# A minibinder for Rhodococcus succinyl-CoA–3-ketoacid-CoA transferase

The starting design is a 70-residue minibinder that lays a helix and a pair of strands against succinyl-CoA–3-ketoacid-CoA transferase from Rhodococcus. Every structure and outcome here is computed, and nothing is measured.

Target: MSADEAVADIPHGASIGVGGFGTAGVPWALVRALRAQGASGLTVVANNCGVNGAGLALLLHDRRIDRVIASYIGSNEEFARQYMSGEIEVELTPQGTLAERLRAGGAGIAAFFTPTGVGTLVSDGGMAHRYNSAGDVVKASAPKEIRRFGLGGREREYVLEEGIVTDYAFVRAAVADTAGNAIFRASAQNFNPDVAMAGRITVVEAERIVEPGELDPDSVQLSGVFVQRVVEVPDEVVA

Starting binder: SSRKKIIRFRIEYKNSVFEMEIFDDMDDDEIEDYIEILKSLASIYKKYSPEIYEELEEAIEELEEELEKR

This is the structural model for those sequences.
Amino acid sequence: MSADEAVADIPHGASIGVGGFGTAGVPWALVRALRAQGASGLTVVANNCGVNGAGLALLLHDRRIDRVIASYIGSNEEFARQYMSGEIEVELTPQGTLAERLRAGGAGIAAFFTPTGVGTLVSDGGMAHRYNSAGDVVKASAPKEIRRFGLGGREREYVLEEGIVTDYAFVRAAVADTAGNAIFRASAQNFNPDVAMAGRITVVEAERIVEPGELDPDSVQLSGVFVQRVVEVPDEVVA
Amino acid sequence: SSRKKIIRFRIEYKNSVFEMEIFDDMDDDEIEDYIEILKSLASIYKKYSPEIYEELEEAIEELEEELEKR
Repeated sequence: MSADEAVADIPHGASIGVGGFGTAGVPWALVRALRAQGASGLTVVANNCGVNGAGLALLLHDRRIDRVIASYIGSNEEFARQYMSGEIEVELTPQGTLAERLRAGGAGIAAFFTPTGVGTLVSDGGMAHRYNSAGDVVKASAPKEIRRFGLGGREREYVLEEGIVTDYAFVRAAVADTAGNAIFRASAQNFNPDVAMAGRITVVEAERIVEPGELDPDSVQLSGVFVQRVVEVPDEVVA
Repeated sequence: SSRKKIIRFRIEYKNSVFEMEIFDDMDDDEIEDYIEILKSLASIYKKYSPEIYEELEEAIEELEEELEKR
């Protein structure tokens, strides 16, 4: 199927997990197709949401995004302007926690305890999620539950995190088969499987599509059971 | 708990407070995640508060030095 066909049914207000670890595994063609399709009011869950002029920056420029959950926001003056003026809501979370929240959501695990973030604003609350046009905080994170566990014989505090599930997920793979089994390029394997597992409708943008049985089963990094749509998009071309 | 604070910083911008503490029992991956969060905040505040931007850059530098010691 084409990228345009793969995104055609995405409604306004949808939540979308977007793959990418650094510059690796970014589903640029799906994001461009979504921009052309016109959906707005989006919630975006991604490792990096401020990539220079490519990918998610296009949706941002067109004011399609209402909310972001991310572990990193690269330099983007328009992103900063929209956040600080109250046009978008932003949740920044540690990358390891974001990945685990997506993995948990994809596995049907509603919540988990982690020591990451304990004693910080992540657990204690008060992190500015949304500003108004006057630059005042109008929405801030709530304190999260803390509990002690003796995991591995070491007692320490843990913070409760909730799993994330998204309506759609976009990931770029190096190779996929027509059943949706996928192999990711380089560091993309560290994040893209978690994004893909957490999507109710997961779309894989593959550099190359092969027939079932042509992939080495020992090399598969994402099972096709998590994939609903596969789109062939040879080599990344940044416009 | 006997956690030791290594670094503490607090950023106040209008009616918002962003505060983070780094403890000696945090592993390298967690500290790296906080460096990424601080870099994100620095990029946001760069045009909104040079003072906060410089505080964030100093905190980032301290965390990077901490990772180099380990």

The binder's first helix sets D33 and I37 against target P94, S40 against target I73 and L92, and I44 against target Y83 and M84. Its second strand rests F18 on target L121 and M127. Throughout, residues numbered above 70 are the target's, and the rest are the binder's.

## The face of the first helix

Problem: Is the binder weaker or stronger with F18Y+Y34I+S40N?

Solution: Much weaker, by prediction. Y18 keeps its strand contacts, and N40 adds a hydrogen bond to target S71, but I34 loses the bond to target G117. The missing ring at 34 may matter, though no substitution is isolated.

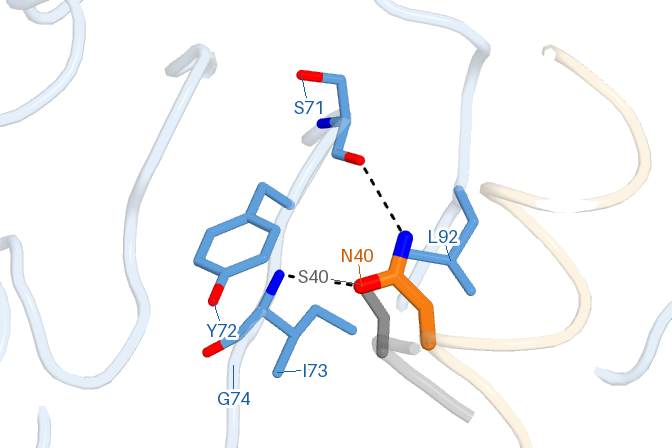
S40N near target S71, I73 and L92, with the old side chain gray, the new one orange and the target blue. Only one of the repeated predictions is pictured each time, with dashes for its possible hydrogen bonds; a bond that most other predictions lack is treated as absent in the text.

Problem: Is there any binding benefit from E36S+I37K?

Solution: None, it is a large predicted liability. E36 originally lies against target Y72 and I37 against T93 and P94, but this variant cannot be placed reliably. Burying lysine's charge is a plausible cause.

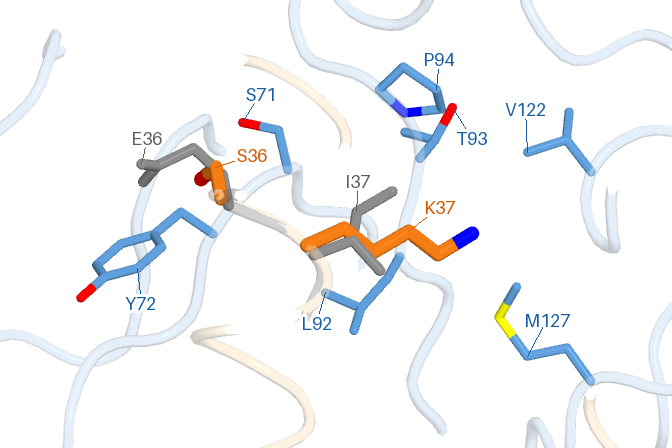
E36S+I37K beside target Y72, T93 and P94.

Problem: Does I37L+S40K weaken the interaction?

Solution: Yes, the predicted interaction weakens sharply. No dependable arrangement emerges. Lysine may crowd the spot where serine bonds to the backbone of target I73, or leucine may fit P94 poorly.

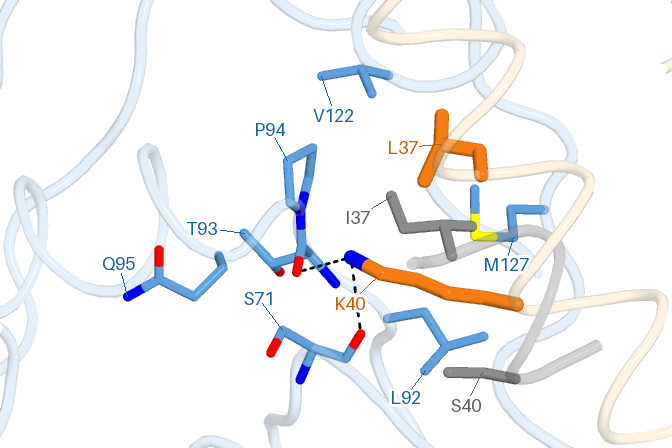
I37L+S40K beside target S71, L92 and P94.

Problem: Weaker or stronger with E19S+E36M?

Solution: Stronger, as modelled, and this becomes the running best. Strand position 19 still only grazes target L121, and helix position 36 still meets Y72, so the contacts offer no explanation. Methionine may suit an aromatic neighbour better than glutamate does.

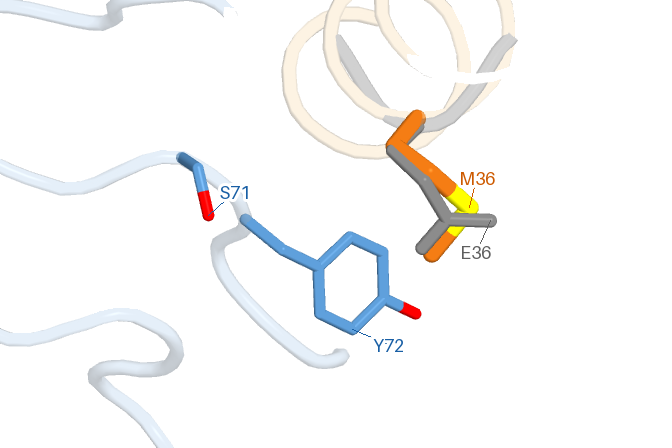
E36M beside target S71 and Y72.

Problem: Does binding gain anything from D33I+S40Y?

Solution: No, it is a predicted liability. Both new side chains add packing, but hydrogen bonds to the target backbone at Q95, G96 and I73 vanish and the binder shifts. Bulk seems a poor replacement for those bonds.

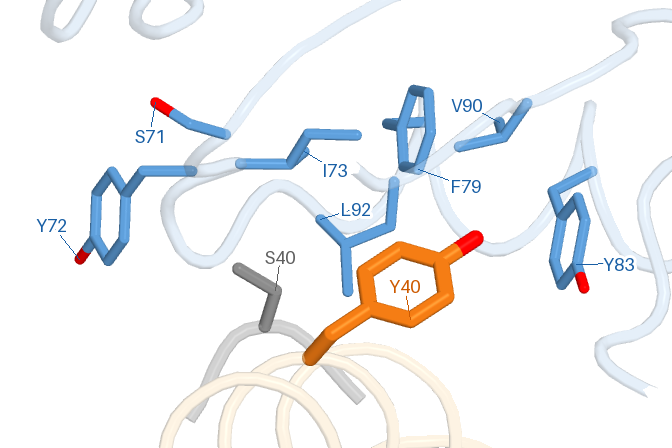
S40Y among target I73, Y83, V90 and L92.

## The second strand and the neighbouring helix

Problem: Does F18W+K47D weaken the interaction?

Solution: No, predicted binding is essentially unaffected. W18 trades target L121 for M127 and A128, while loop residue D47 turns a salt bridge with target E77 into a meeting of like charges. Either the bridge matters little or the changes offset each other.

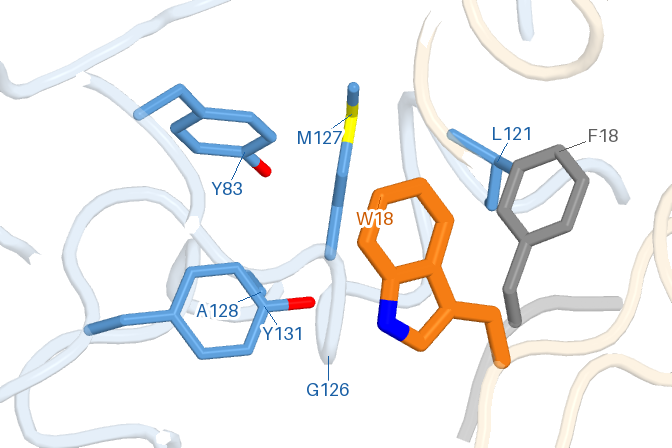
F18W near target L121, M127 and A128.

Problem: Is the binder weaker or stronger with M20E+E30K+M36L?

Solution: Far weaker in the prediction. E20 gains a bond to the backbone of target L121 but brings negative charge near D124. On the helix, K30 loses the bond to target G117, while L36 stays on Y72. Repulsion may contribute.

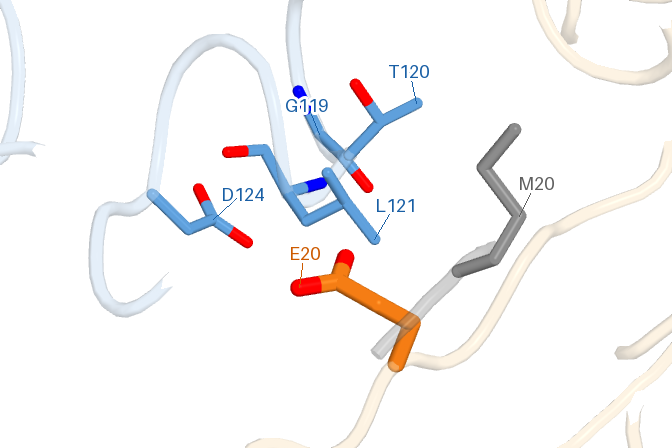
M20E near target T120, L121 and D124.

Problem: Any binding benefit from F23L+Y34E?

Solution: None, and the computed penalty is large. Strand residue L23 lets go of target G119, and E34 keeps T120 but loses P94. One or both rings probably provide useful cover for this uncharged surface.

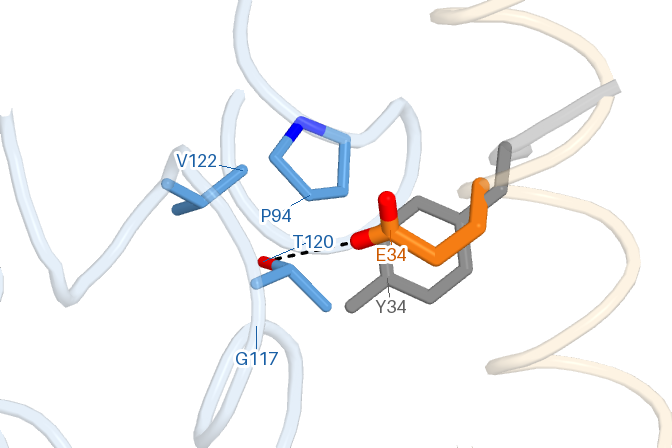
Y34E near target P94, G117 and T120.

Problem: Does N15M+D33I+I37K loosen the binder's hold?

Solution: Yes, predicted binding falls steeply. The original residues bond to target V137, Q95 and G96 and pack along L92 to P94, whereas the variant finds no trustworthy placement. Lysine at 37 is again a suspect, as is the loss of D33.

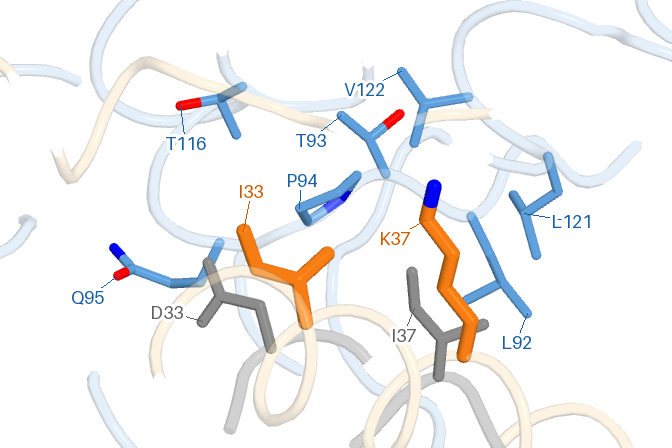
D33I+I37K, laid onto the earlier design's pose, near target T93, P94 and Q95.

Problem: Weaker or stronger with E21R+E58D?

Solution: Stronger by prediction, so both join the running best. Where E21 hardly reaches the target, R21 forms a salt bridge with D124 and a backbone bond with G119. Binder V17 also pairs with target G126. D58, on the second helix, makes no lasting contact, so R21 is the likelier contributor.

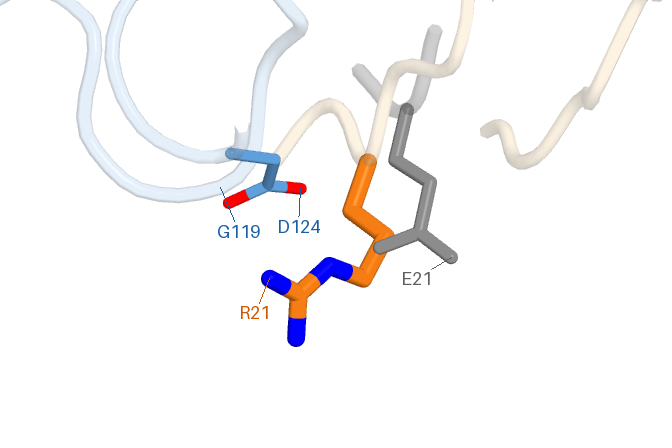
E21R beside target G119 and D124.

Problem: Is there any benefit from D33N+I37F?

Solution: None, it is a severe predicted liability. N33 loses the bonds to target Q95 and G96, and F37 leaves P94 for L121 and M127. Backbone amides often favor a carboxylate, which could explain why even asparagine is a poor substitute, though the larger ring may also interfere.

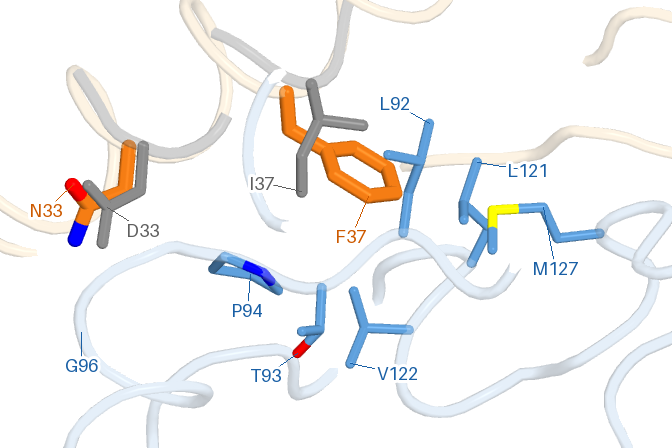
D33N+I37F near target P94, G96, L121 and M127.

## The loops and the aromatic contacts

Problem: Does S19A+Y48M weaken the interaction?

Solution: Yes, the modelled interaction weakens. A19 retains its backbone pairing with target L121, but loop residue M48 loses A80, and binder I44 loses M84. Thinner packing there may be responsible, or the loss of serine's hydroxyl near target D124.

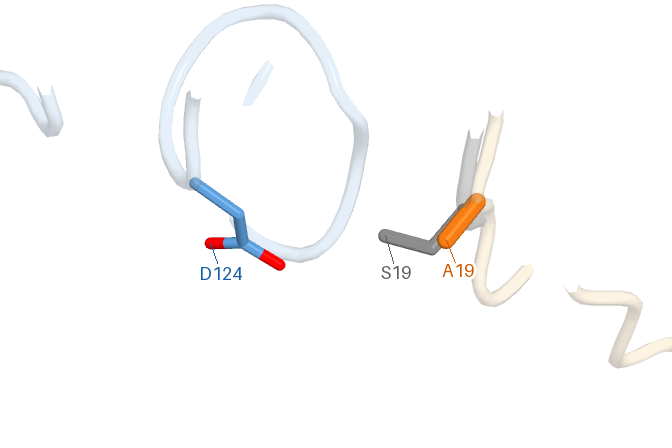
S19A beside target D124.

Problem: Is the binder weaker or stronger with K14R+F18W?

Solution: Neither, as predicted. Loop residue R14 gains contact with target Y131 and G135, and W18 adds L121, while binder I37 loses L92 and T93. Gains in one place may be paid for in another.

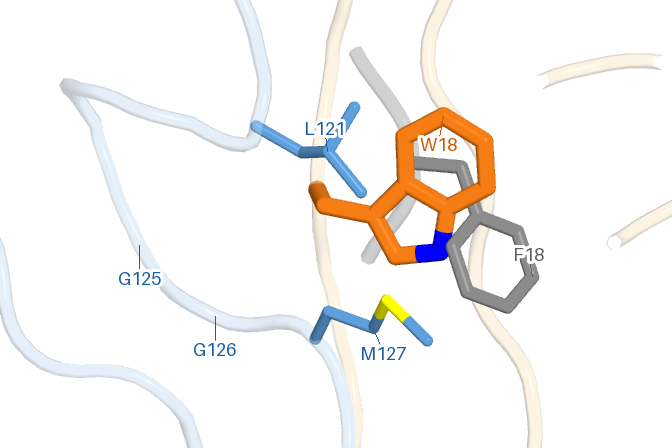
F18W near target L121, G126 and M127.

Problem: Any binding benefit from K14R+N15G+Y34F?

Solution: Yes, a predicted benefit, and all three enter the running best. F34 gives up the hydrogen bond to target G117 but adds packing on P94 and V122. R14 reaches target Y131, and binder V17 gains a backbone bond with M127. G15 makes little contact but may ease the turn between the strands. The credit cannot be divided.

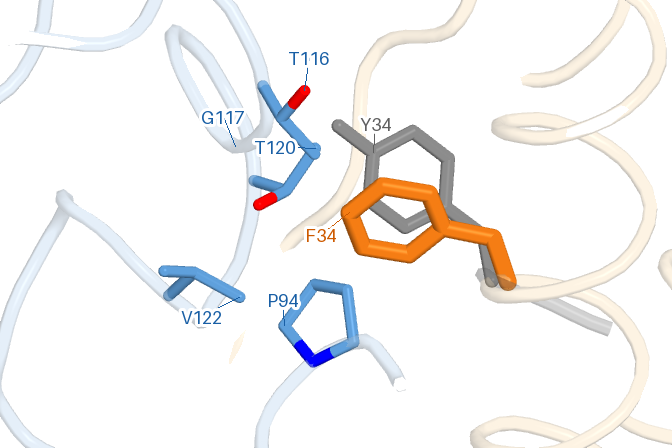
Y34F among target P94, G117, T120 and V122.

Problem: Does F34Y+I44S weaken the interaction?

Solution: Yes, it is expected to. Y34 regains the bond to target G117 at the expense of P94 and V122, while the smaller S44 still touches Y83. Nonpolar packing seems preferable at one or both helix positions.

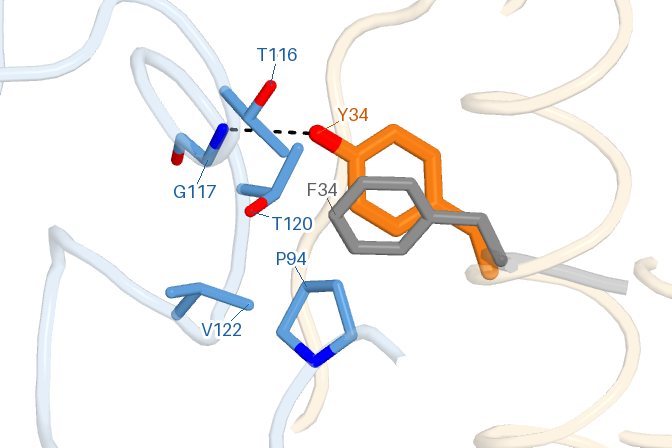
F34Y among target P94, G117, T120 and V122.

Problem: Weaker or stronger with R14Q+M20I+F34I?

Solution: Weaker, as computed. Q14 stays on target Y131 and I20 on T120 and L121, but I34 loses P94, G117 and V122. Isoleucine apparently cannot span the surface that the ring covers.

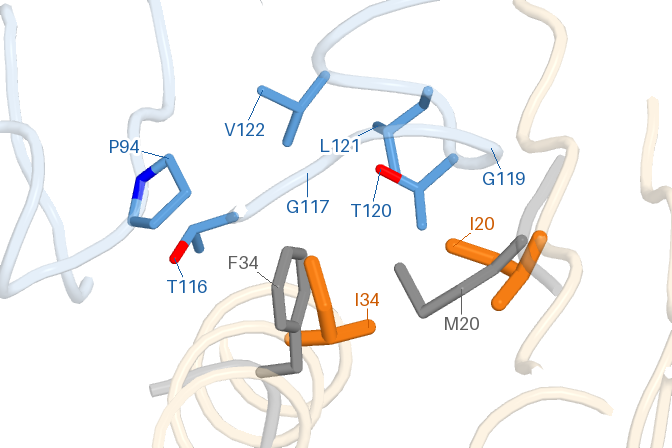
M20I+F34I near target P94, T120, L121 and V122.

Problem: Does binding gain anything from Y13W+D33I?

Solution: No, it is a major predicted liability. W13, on the first strand, adds contacts around target M84 and G135, but I33 loses the Q95 and G96 bonds. The binder shifts, and its V17 unpairs from target G126. Losing aspartate is again a likely cost.

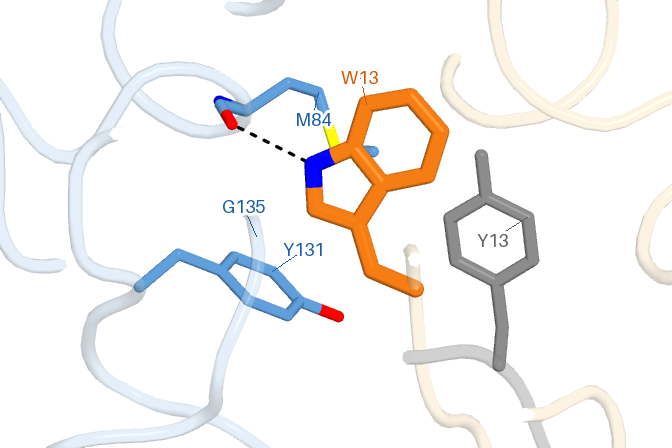
Y13W near target M84, Y131 and G135.

## The whole interface

The best design carries K14R+N15G+E19S+E21R+Y34F+E36M+E58D. Its interface is confidently modelled, and it is predicted to bind far better than the start.

Final binder: SSRKKIIRFRIEYRGSVFSMRIFDDMDDDEIEDFIMILKSLASIYKKYSPEIYEELEDAIEELEEELEKR

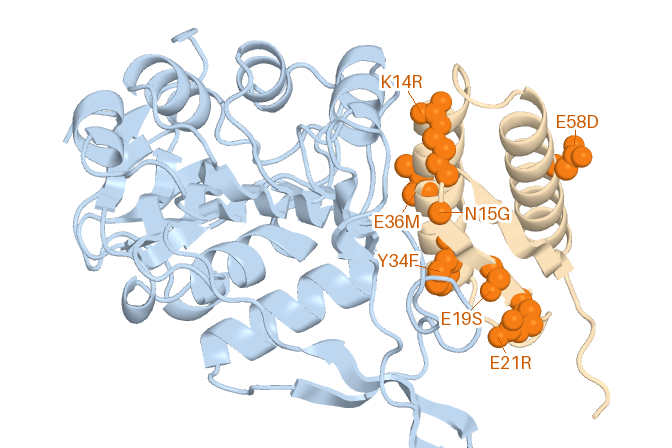
The final complex, with the target pale blue, the binder pale orange and the substituted side chains as orange spheres.

On the helix, the predictions favor aspartate at 33 for the backbone of target Q95 and G96, phenylalanine at 34 across P94 and V122, isoleucine at 37 on T93 and P94, and a small serine at 40 beside I73. Methionine at 36, isoleucine at 44 and tyrosine at 48 supply packing on target Y72, Y83 and M84.

On the second strand, they favor backbone pairing through 17, 19 and 21, with serine at 19, a nonpolar residue at 20 and arginine at 21. Position 18 accepts phenylalanine or tryptophan.

They disfavor acidic side chains near target D124, lysine at 37, bulk at 40, and removal of D33 or the ring at 34. Because every variant combines substitutions, each of these preferences remains an inference.